# Designing a minibinder for an Akkermansia IS630 transposase-related protein

The target is an IS630 transposase-related protein from Akkermansia, and the sequence used here may be a single domain of it.

Target sequence: MTPQEFIDYLAETHNIKPSQAILKAAELLAVTKWLVYRWLNGEKNPHPGKLKHMQKIIECDALEKRVKELEEKLNQQ

Its binding site spans helices and loops, where an exposed tryptophan and a histidine sit among positively charged side chains. The minibinder, 76 residues long, meets this surface with two helices.

Starting binder: SSISTNKFLLSEVTKIMIGLQATMISIHNQVEASEDKESPENKAKKAIVFKMYPIEDVLLSIIDELEEKIKKAENQ

Predicted starting complex, target first:
């Protein structure tokens, strides 16, 4: 996945502006927002480990949502 | 064993990487909190952080190599 795709994901998932999604990405990935902007501007490519981390964040979010959905169904029974 | 040695090295390199990341973030936050982000002092701080990015990349590559070695050994 690309850094822009990750920012778009965070903005949509948290219902926040792109500028706030950039700050969120910096927090989650343990980088500065300056580095995130360099990725988005094409001045630097993210290390493959950072790209894997972005993917893992999305995968974990999807699993957490699925667990909550299943728990809600069990509680309604 | 080589698995035990590689796990020790992974732990130690990860500590170094976390410290580097914390330092870069601390400097970034100092610049962002100042009134004149474009002062000579703040430009120098930003330049230092930019030089730290390649160092982080090297540490991430070492971590990836160690993780792959451990994964390979555990799958045999």
């Amino acid at each position: 996945m690309t850094p822009q795709e990750f920012i778009d994901y965070l903005a949509e998932t948290h219902n926040i502006k792109p500028s706030q999604a950039i700050l969120k990405a910096a927090e989650l990935l343990a980088v500065t927002k300056w580095l995130v902007y360099r990725w988005l501007n094409g001045e630097k490519n993210p290390h493959p480990g950072k790209l894997k981390h972005m993917q893992k964040i999305i995968e974990c979010d999807a699993l957490e949502k699925r667990v909550k959905e299943l728990e809600e169904k069990l509680n309604q029974q | 064993s080589s698995i035990s040695t590689n796990k020790f090295l992974l732990s130690e390199v990860t500590k170094i990487m976390i410290g580097l990341q914390a330092t870069m973030i601390s400097i970034h936050n100092q610049v962002e909190a100042s009134e004149d982000k474009e002062s000579p002092e703040n430009k120098a701080k930003k330049a230092i952080v930019f030089k730290m990015y390649p160092i982080e990349d090297v540490l991430l590559s070492i971590i990836d190599e160690l993780e792959e070695k451990i994964k390979k050994a555990e799958n045999q």

All structures here, and all judgments of whether a change strengthens, weakens or maintains binding, are computed rather than measured.

On the binder's first helix, I25 rests against target A30, H28 lies across target T32, K33 and W34, and E32 forms a salt bridge with target K33. Binder V31 joins K46, V49 and F50 of the second helix around target W34. Farther along, binder Y53 meets target T32 and L35, while binder E56, D57, L60 and S61 engage the target's K44, H47 and K50.

Each mutant is built on and compared with the baseline, the best design so far. Substitutions always refer to the binder.

## P54→D

With P54→D, in the second helix, predicted affinity increases. The proline has no steady contact with the target, whereas the aspartate forms a salt bridge with target K44, a lysine already paired with binder D57.

The added charge pairing is a likely explanation. Removing proline may also help, since it lacks the backbone hydrogen used in helical hydrogen bonding. D54 joins the baseline.

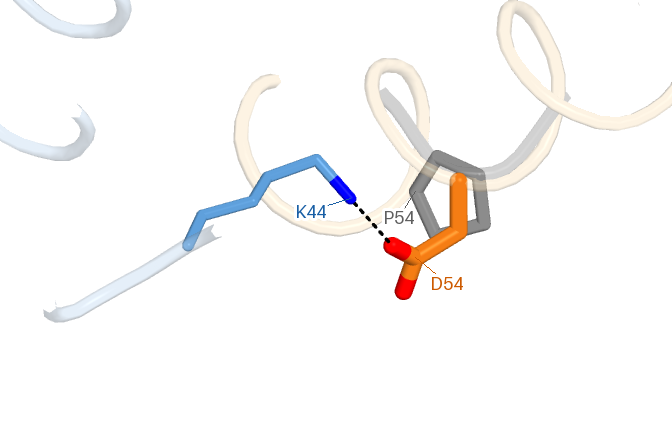
P54→D beside target K44, with the old side chain in gray, the new one in orange and the target residue in blue. Dashes in these pictures mark polar contacts in a single prediction; the text follows the consensus of the predictions, so the two can differ.

## L60→E

The modelled interaction gets weaker with L60→E. This second-helix leucine packs against target H47 and K50. Glutamate stays against H47 and forms a salt bridge with K50, while binder Y53 gains contact with target R38.

A new salt bridge is therefore no guarantee of progress. Target K50 already has binder E56 as a partner, and another acid may not repay the loss of leucine's nonpolar surface. L60 stays.

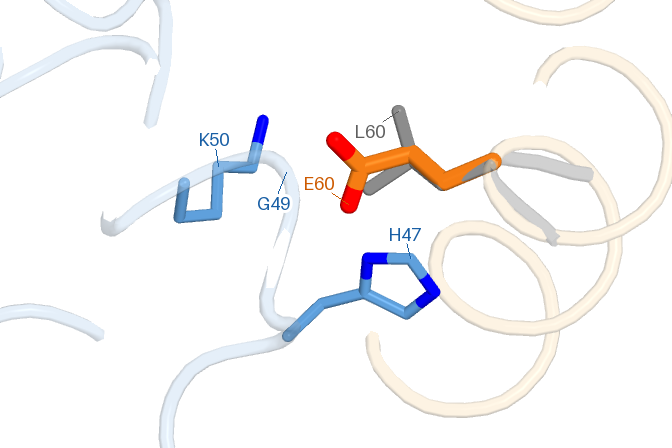
L60→E with target H47, G49 and K50.

## M24→I

Predicted affinity is higher after M24→I, in the first helix. Both side chains only graze target T32. Elsewhere, binder Y53 trades a hydrogen bond to the backbone of target L35 for one to the backbone of T32, and stops packing against target K44. Binder H28 loses contact with target K33.

These rearrangements do not clearly explain the gain. I24 is carried forward.

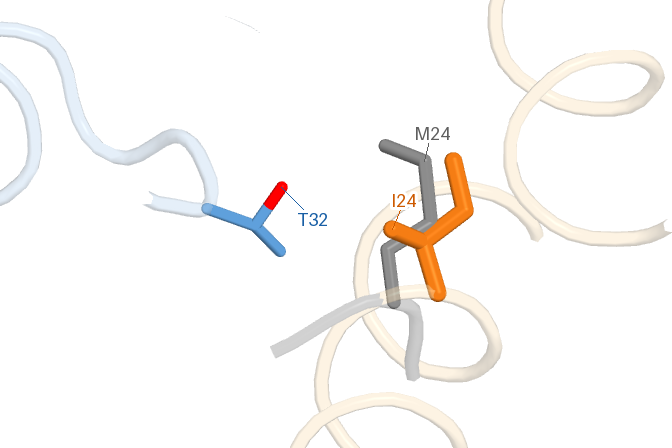
M24→I next to target T32.

## N42→S

N42→S leaves predicted affinity about the same. Neither small polar residue makes lasting contact with the target from this part of the second helix, and the baseline keeps N42.

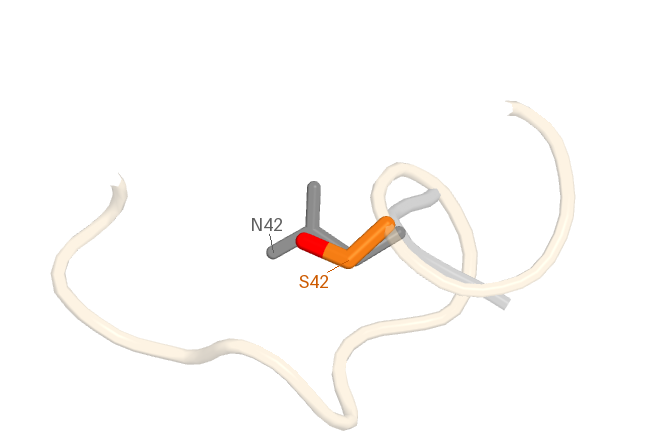
N42→S, with no target residue near enough to draw.

## K72→E

The K72→E mutant is roughly level with the baseline by the score. It reverses a charge near the end of the second helix, where neither side chain engages the target. Simply making the binder more negative seems insufficient, and K72 remains.

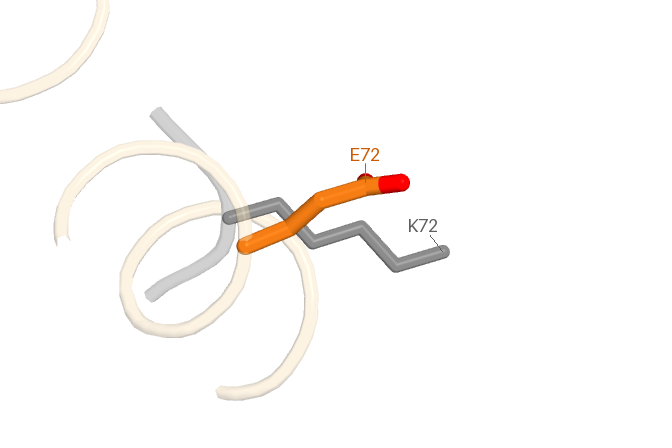
K72→E, with no target residue in drawing range.

## A73→E

With A73→E, the modelled interaction is essentially unchanged. Like the alanine it replaces, this second-helix glutamate finds no steady partner on the target. The substitution is not kept.

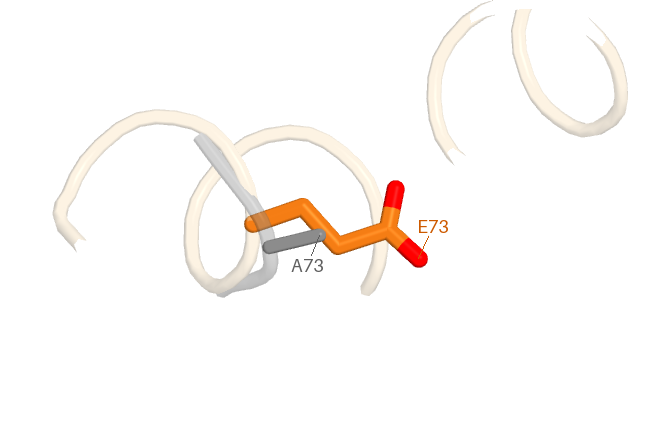
A73→E, with no target residue close enough to appear.

## E38→D

Predicted affinity holds about steady with E38→D. The substitution shortens an acidic side chain in the loop between the binder's helices, and neither version holds a contact with the target. E38 is retained.

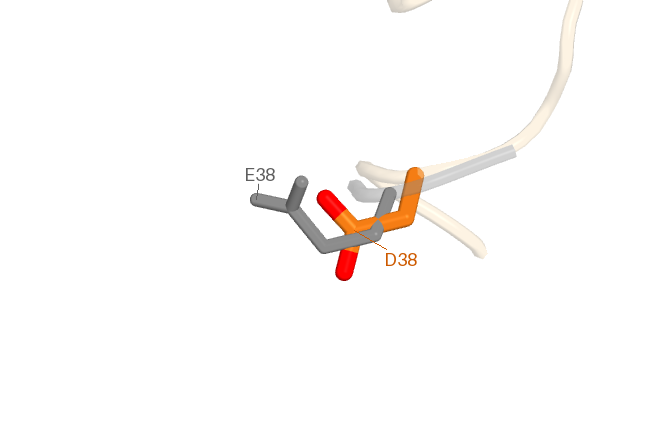
E38→D, with no target residue nearby to show.

## D54→F

Predicted affinity decreases sharply with D54→F. The second helix loses the salt bridge from this position to target K44, phenylalanine finds no stable contact in return, and the binder shifts on the target.

Proline also lacked that bridge, so its loss may be only part of the story: a bulky ring could be hard to accommodate in the original arrangement. The baseline keeps D54.

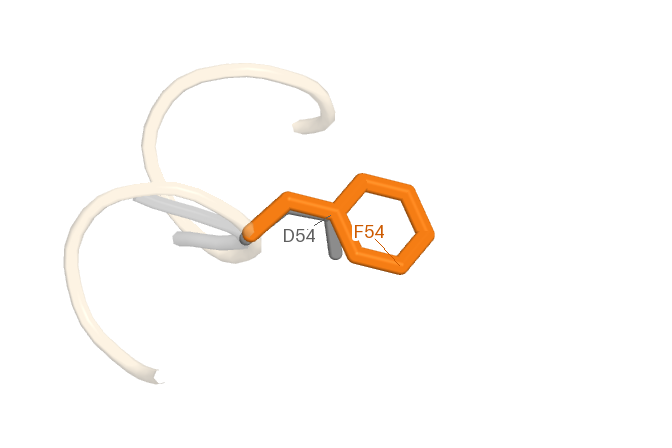
D54→F, with the old binder overlaid on the new pose and no target residue close enough to draw.

## M17→K, I24→M and Y53→D

Combining M17→K, I24→M and Y53→D makes the modelled interaction stronger. On the first helix, position 17 has no steady target contact before or after, and the restored M24 merely brushes target T32, as isoleucine did.

The main contact change is on the second helix. Y53 hydrogen-bonds to the side chain and backbone of target T32 and lies against target L35. D53 gives up those hydrogen bonds, keeps the L35 contact and forms a salt bridge with target R38. Binder I25, H28 and L60 also regain packing against target A30, K33 and K50, respectively.

An acid facing arginine is a plausible source of the gain, but no mutant separates these substitutions. All three enter the baseline.

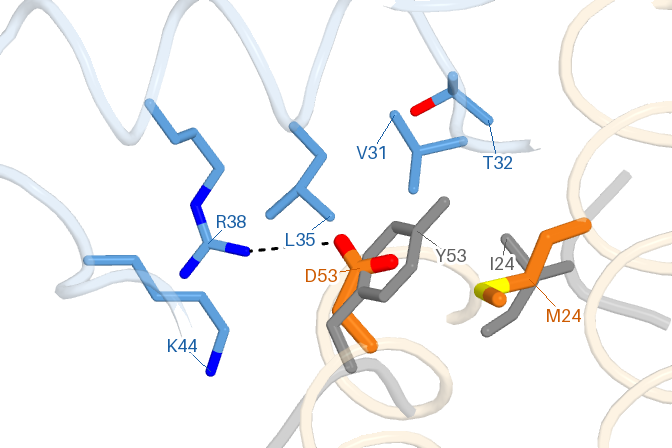
Y53→D and I24→M with target V31, T32, L35, R38 and K44.

## D64→R

D64→R makes little difference to predicted affinity. From the second helix, aspartate just reaches target H47, and the longer arginine also skims P48 and G49. Such glancing contacts appear to put little demand on charge. D64 stays.

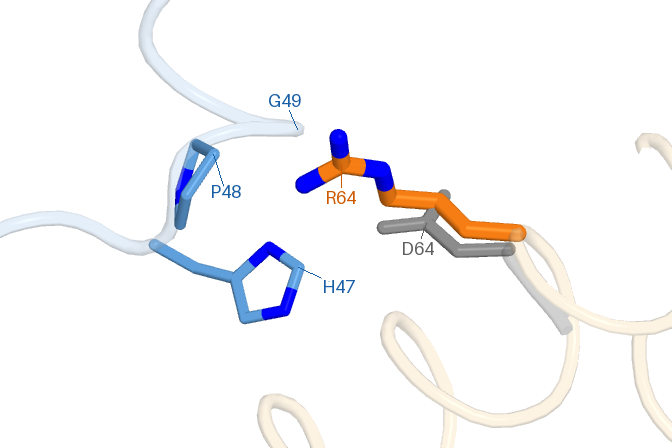
D64→R near target H47, P48 and G49.

## F50→Q, D54→N and E56→D

The mutant carrying F50→Q, D54→N and E56→D is far inferior by the score. In the baseline's second helix, F50 packs against target W34 and R38, while D54 and E56 form salt bridges with target K44 and K50, respectively. The mutant cannot be placed reliably on the target, so its contacts are unknown.

Chemically, it removes an aromatic ring, neutralizes one acid and shortens another. Any of these could contribute, and none is adopted.

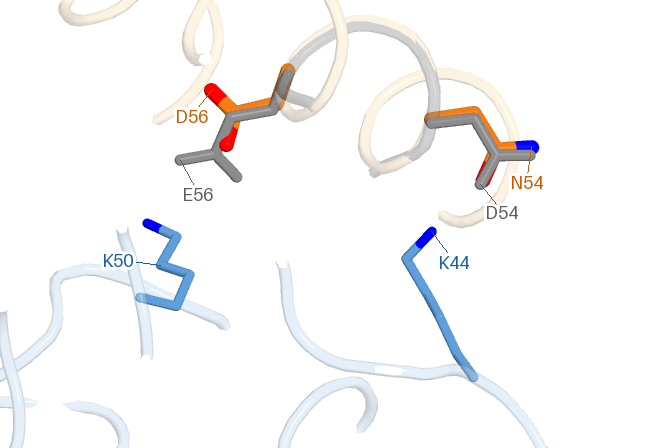
E56→D and D54→N with target K44 and K50, the mutant superimposed on the earlier design's pose.

## E56→V

Predicted affinity is lower with E56→V. Glutamate forms a salt bridge with target K50, which the short, uncharged valine scarcely reaches. Neighboring acids on the second helix rearrange: binder D53 leaves target R38 for K44 and K50, and binder D57 also pairs with K50.

These replacement bridges apparently fail to make up for the original pairings. The baseline retains E56.

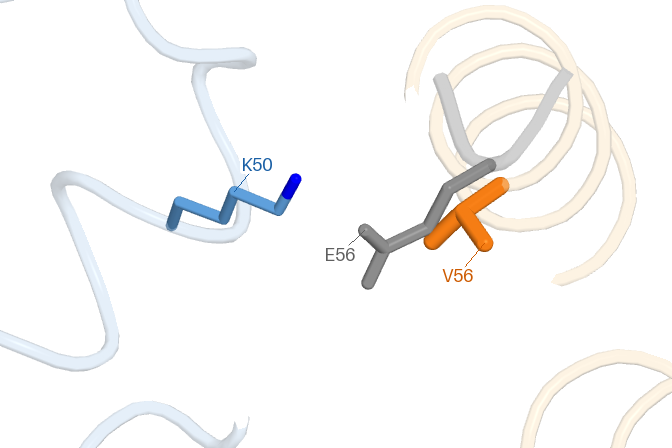
E56→V beside target K50.

## E32→A

The modelled interaction is about as strong after E32→A. This first-helix glutamate packs against target K33, forms a salt bridge with it and hydrogen-bonds to target W34. Alanine keeps none of these contacts.

The contacts alone do not explain this tolerance. One possibility is that the polar groups interact nearly as well with water as with each other. E32 remains in the baseline.

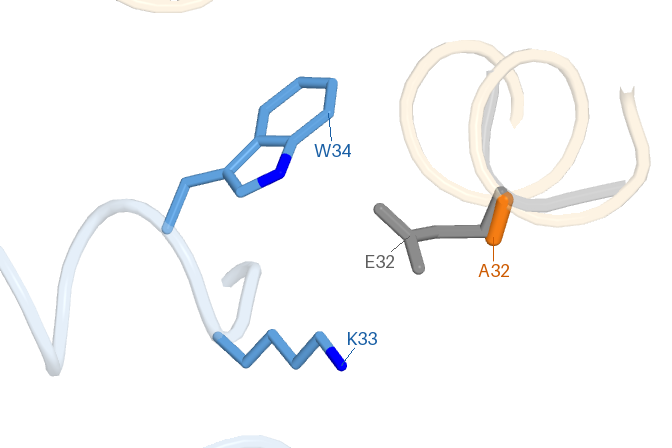
E32→A with target K33 and W34.

## H28→Q

H28→Q is comparable to the baseline by the score. Histidine on the first helix lies against target T32, K33 and W34. Glutamine preserves the packing with T32 and W34 and hydrogen-bonds to the K33 backbone, suggesting that a polar side chain of similar reach can do the job. H28 is kept.

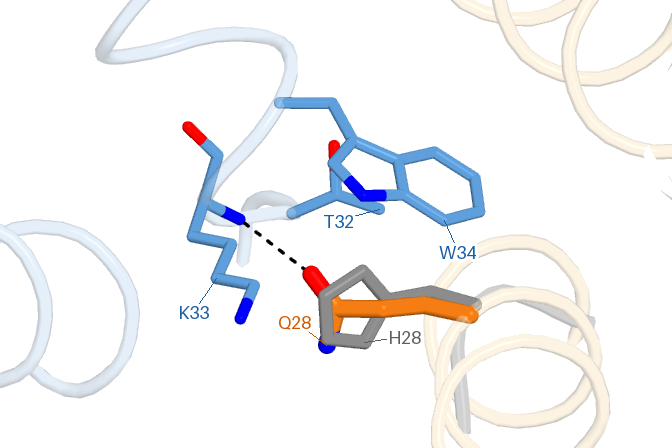
H28→Q against target T32, K33 and W34.

## F50→W

Predicted affinity decreases with F50→W. Phenylalanine on the second helix touches both target W34 and R38, but tryptophan retains only R38. The larger ring probably fits less well beside the target's own tryptophan. F50 stays.

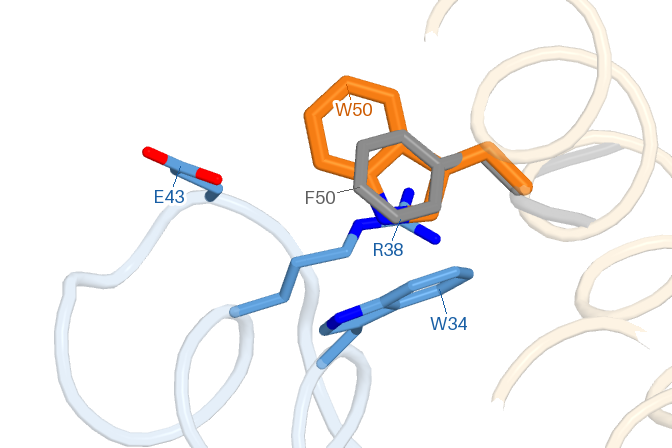
F50→W with target W34, R38 and E43.

## V31→I

With V31→I, predicted affinity hardly moves. Both branched side chains pack against target W34 from the first helix. Binder S61 gains a backbone hydrogen bond to target H47, while binder E32 loses its packing against target K33 and its hydrogen bond to W34. The extra carbon seems tolerated without benefit, and V31 is retained.

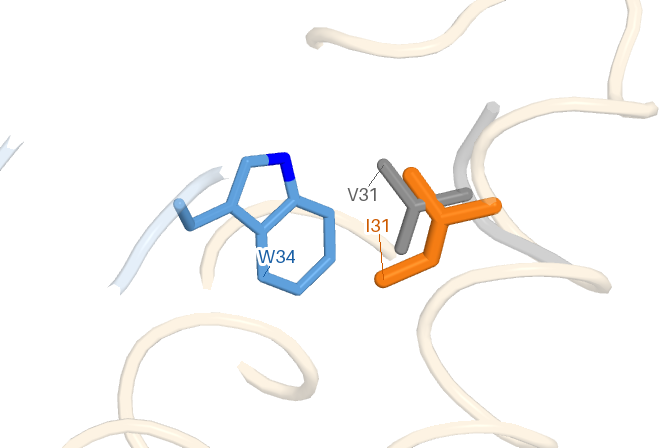
V31→I next to target W34.

## The resulting design

The best design overall comes from the M17→K, I24→M and Y53→D mutant. Because position 24 returns to methionine, it differs from the start by M17→K, Y53→D and P54→D. Its predicted affinity is far higher than the starting binder's, and its interface is modelled with confidence.

Final binder: SSISTNKFLLSEVTKIKIGLQATMISIHNQVEASEDKESPENKAKKAIVFKMDDIEDVLLSIIDELEEKIKKAENQ

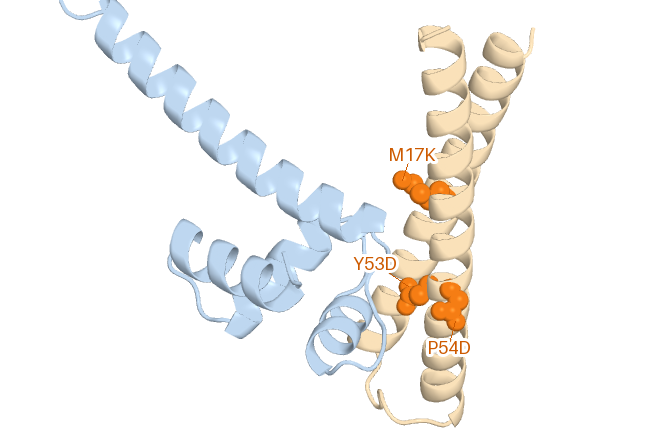
The final complex, with the target in pale blue, the binder in pale orange and side chains that differ from the start as orange spheres.

## What this target wants from a binder

The predictions favor acids on the second helix that directly face the target's basic residues: binder D53 opposite R38, D54 and D57 opposite K44, and E56 opposite K50. Single substitutions support D54 and E56. D53 is supported only as part of a combination, and D57 only by its contacts.

They also favor close packing at either end of this acidic stretch. Binder H28, V31, K46, V49 and F50 surround target W34, with phenylalanine preferred to tryptophan at position 50. Binder L60 covers target H47 and K50, where leucine outperforms glutamate. The first helix has some latitude, accepting Q28, I31 or A32 individually.

The changes to avoid, by these predictions, are hydrophobic replacements for the acids at binder positions 54 and 56, a larger ring at 50 and an acid at 60. Extra negative charge away from the interface offers no evident gain. It looks most useful where it reaches a basic partner without sacrificing nonpolar packing.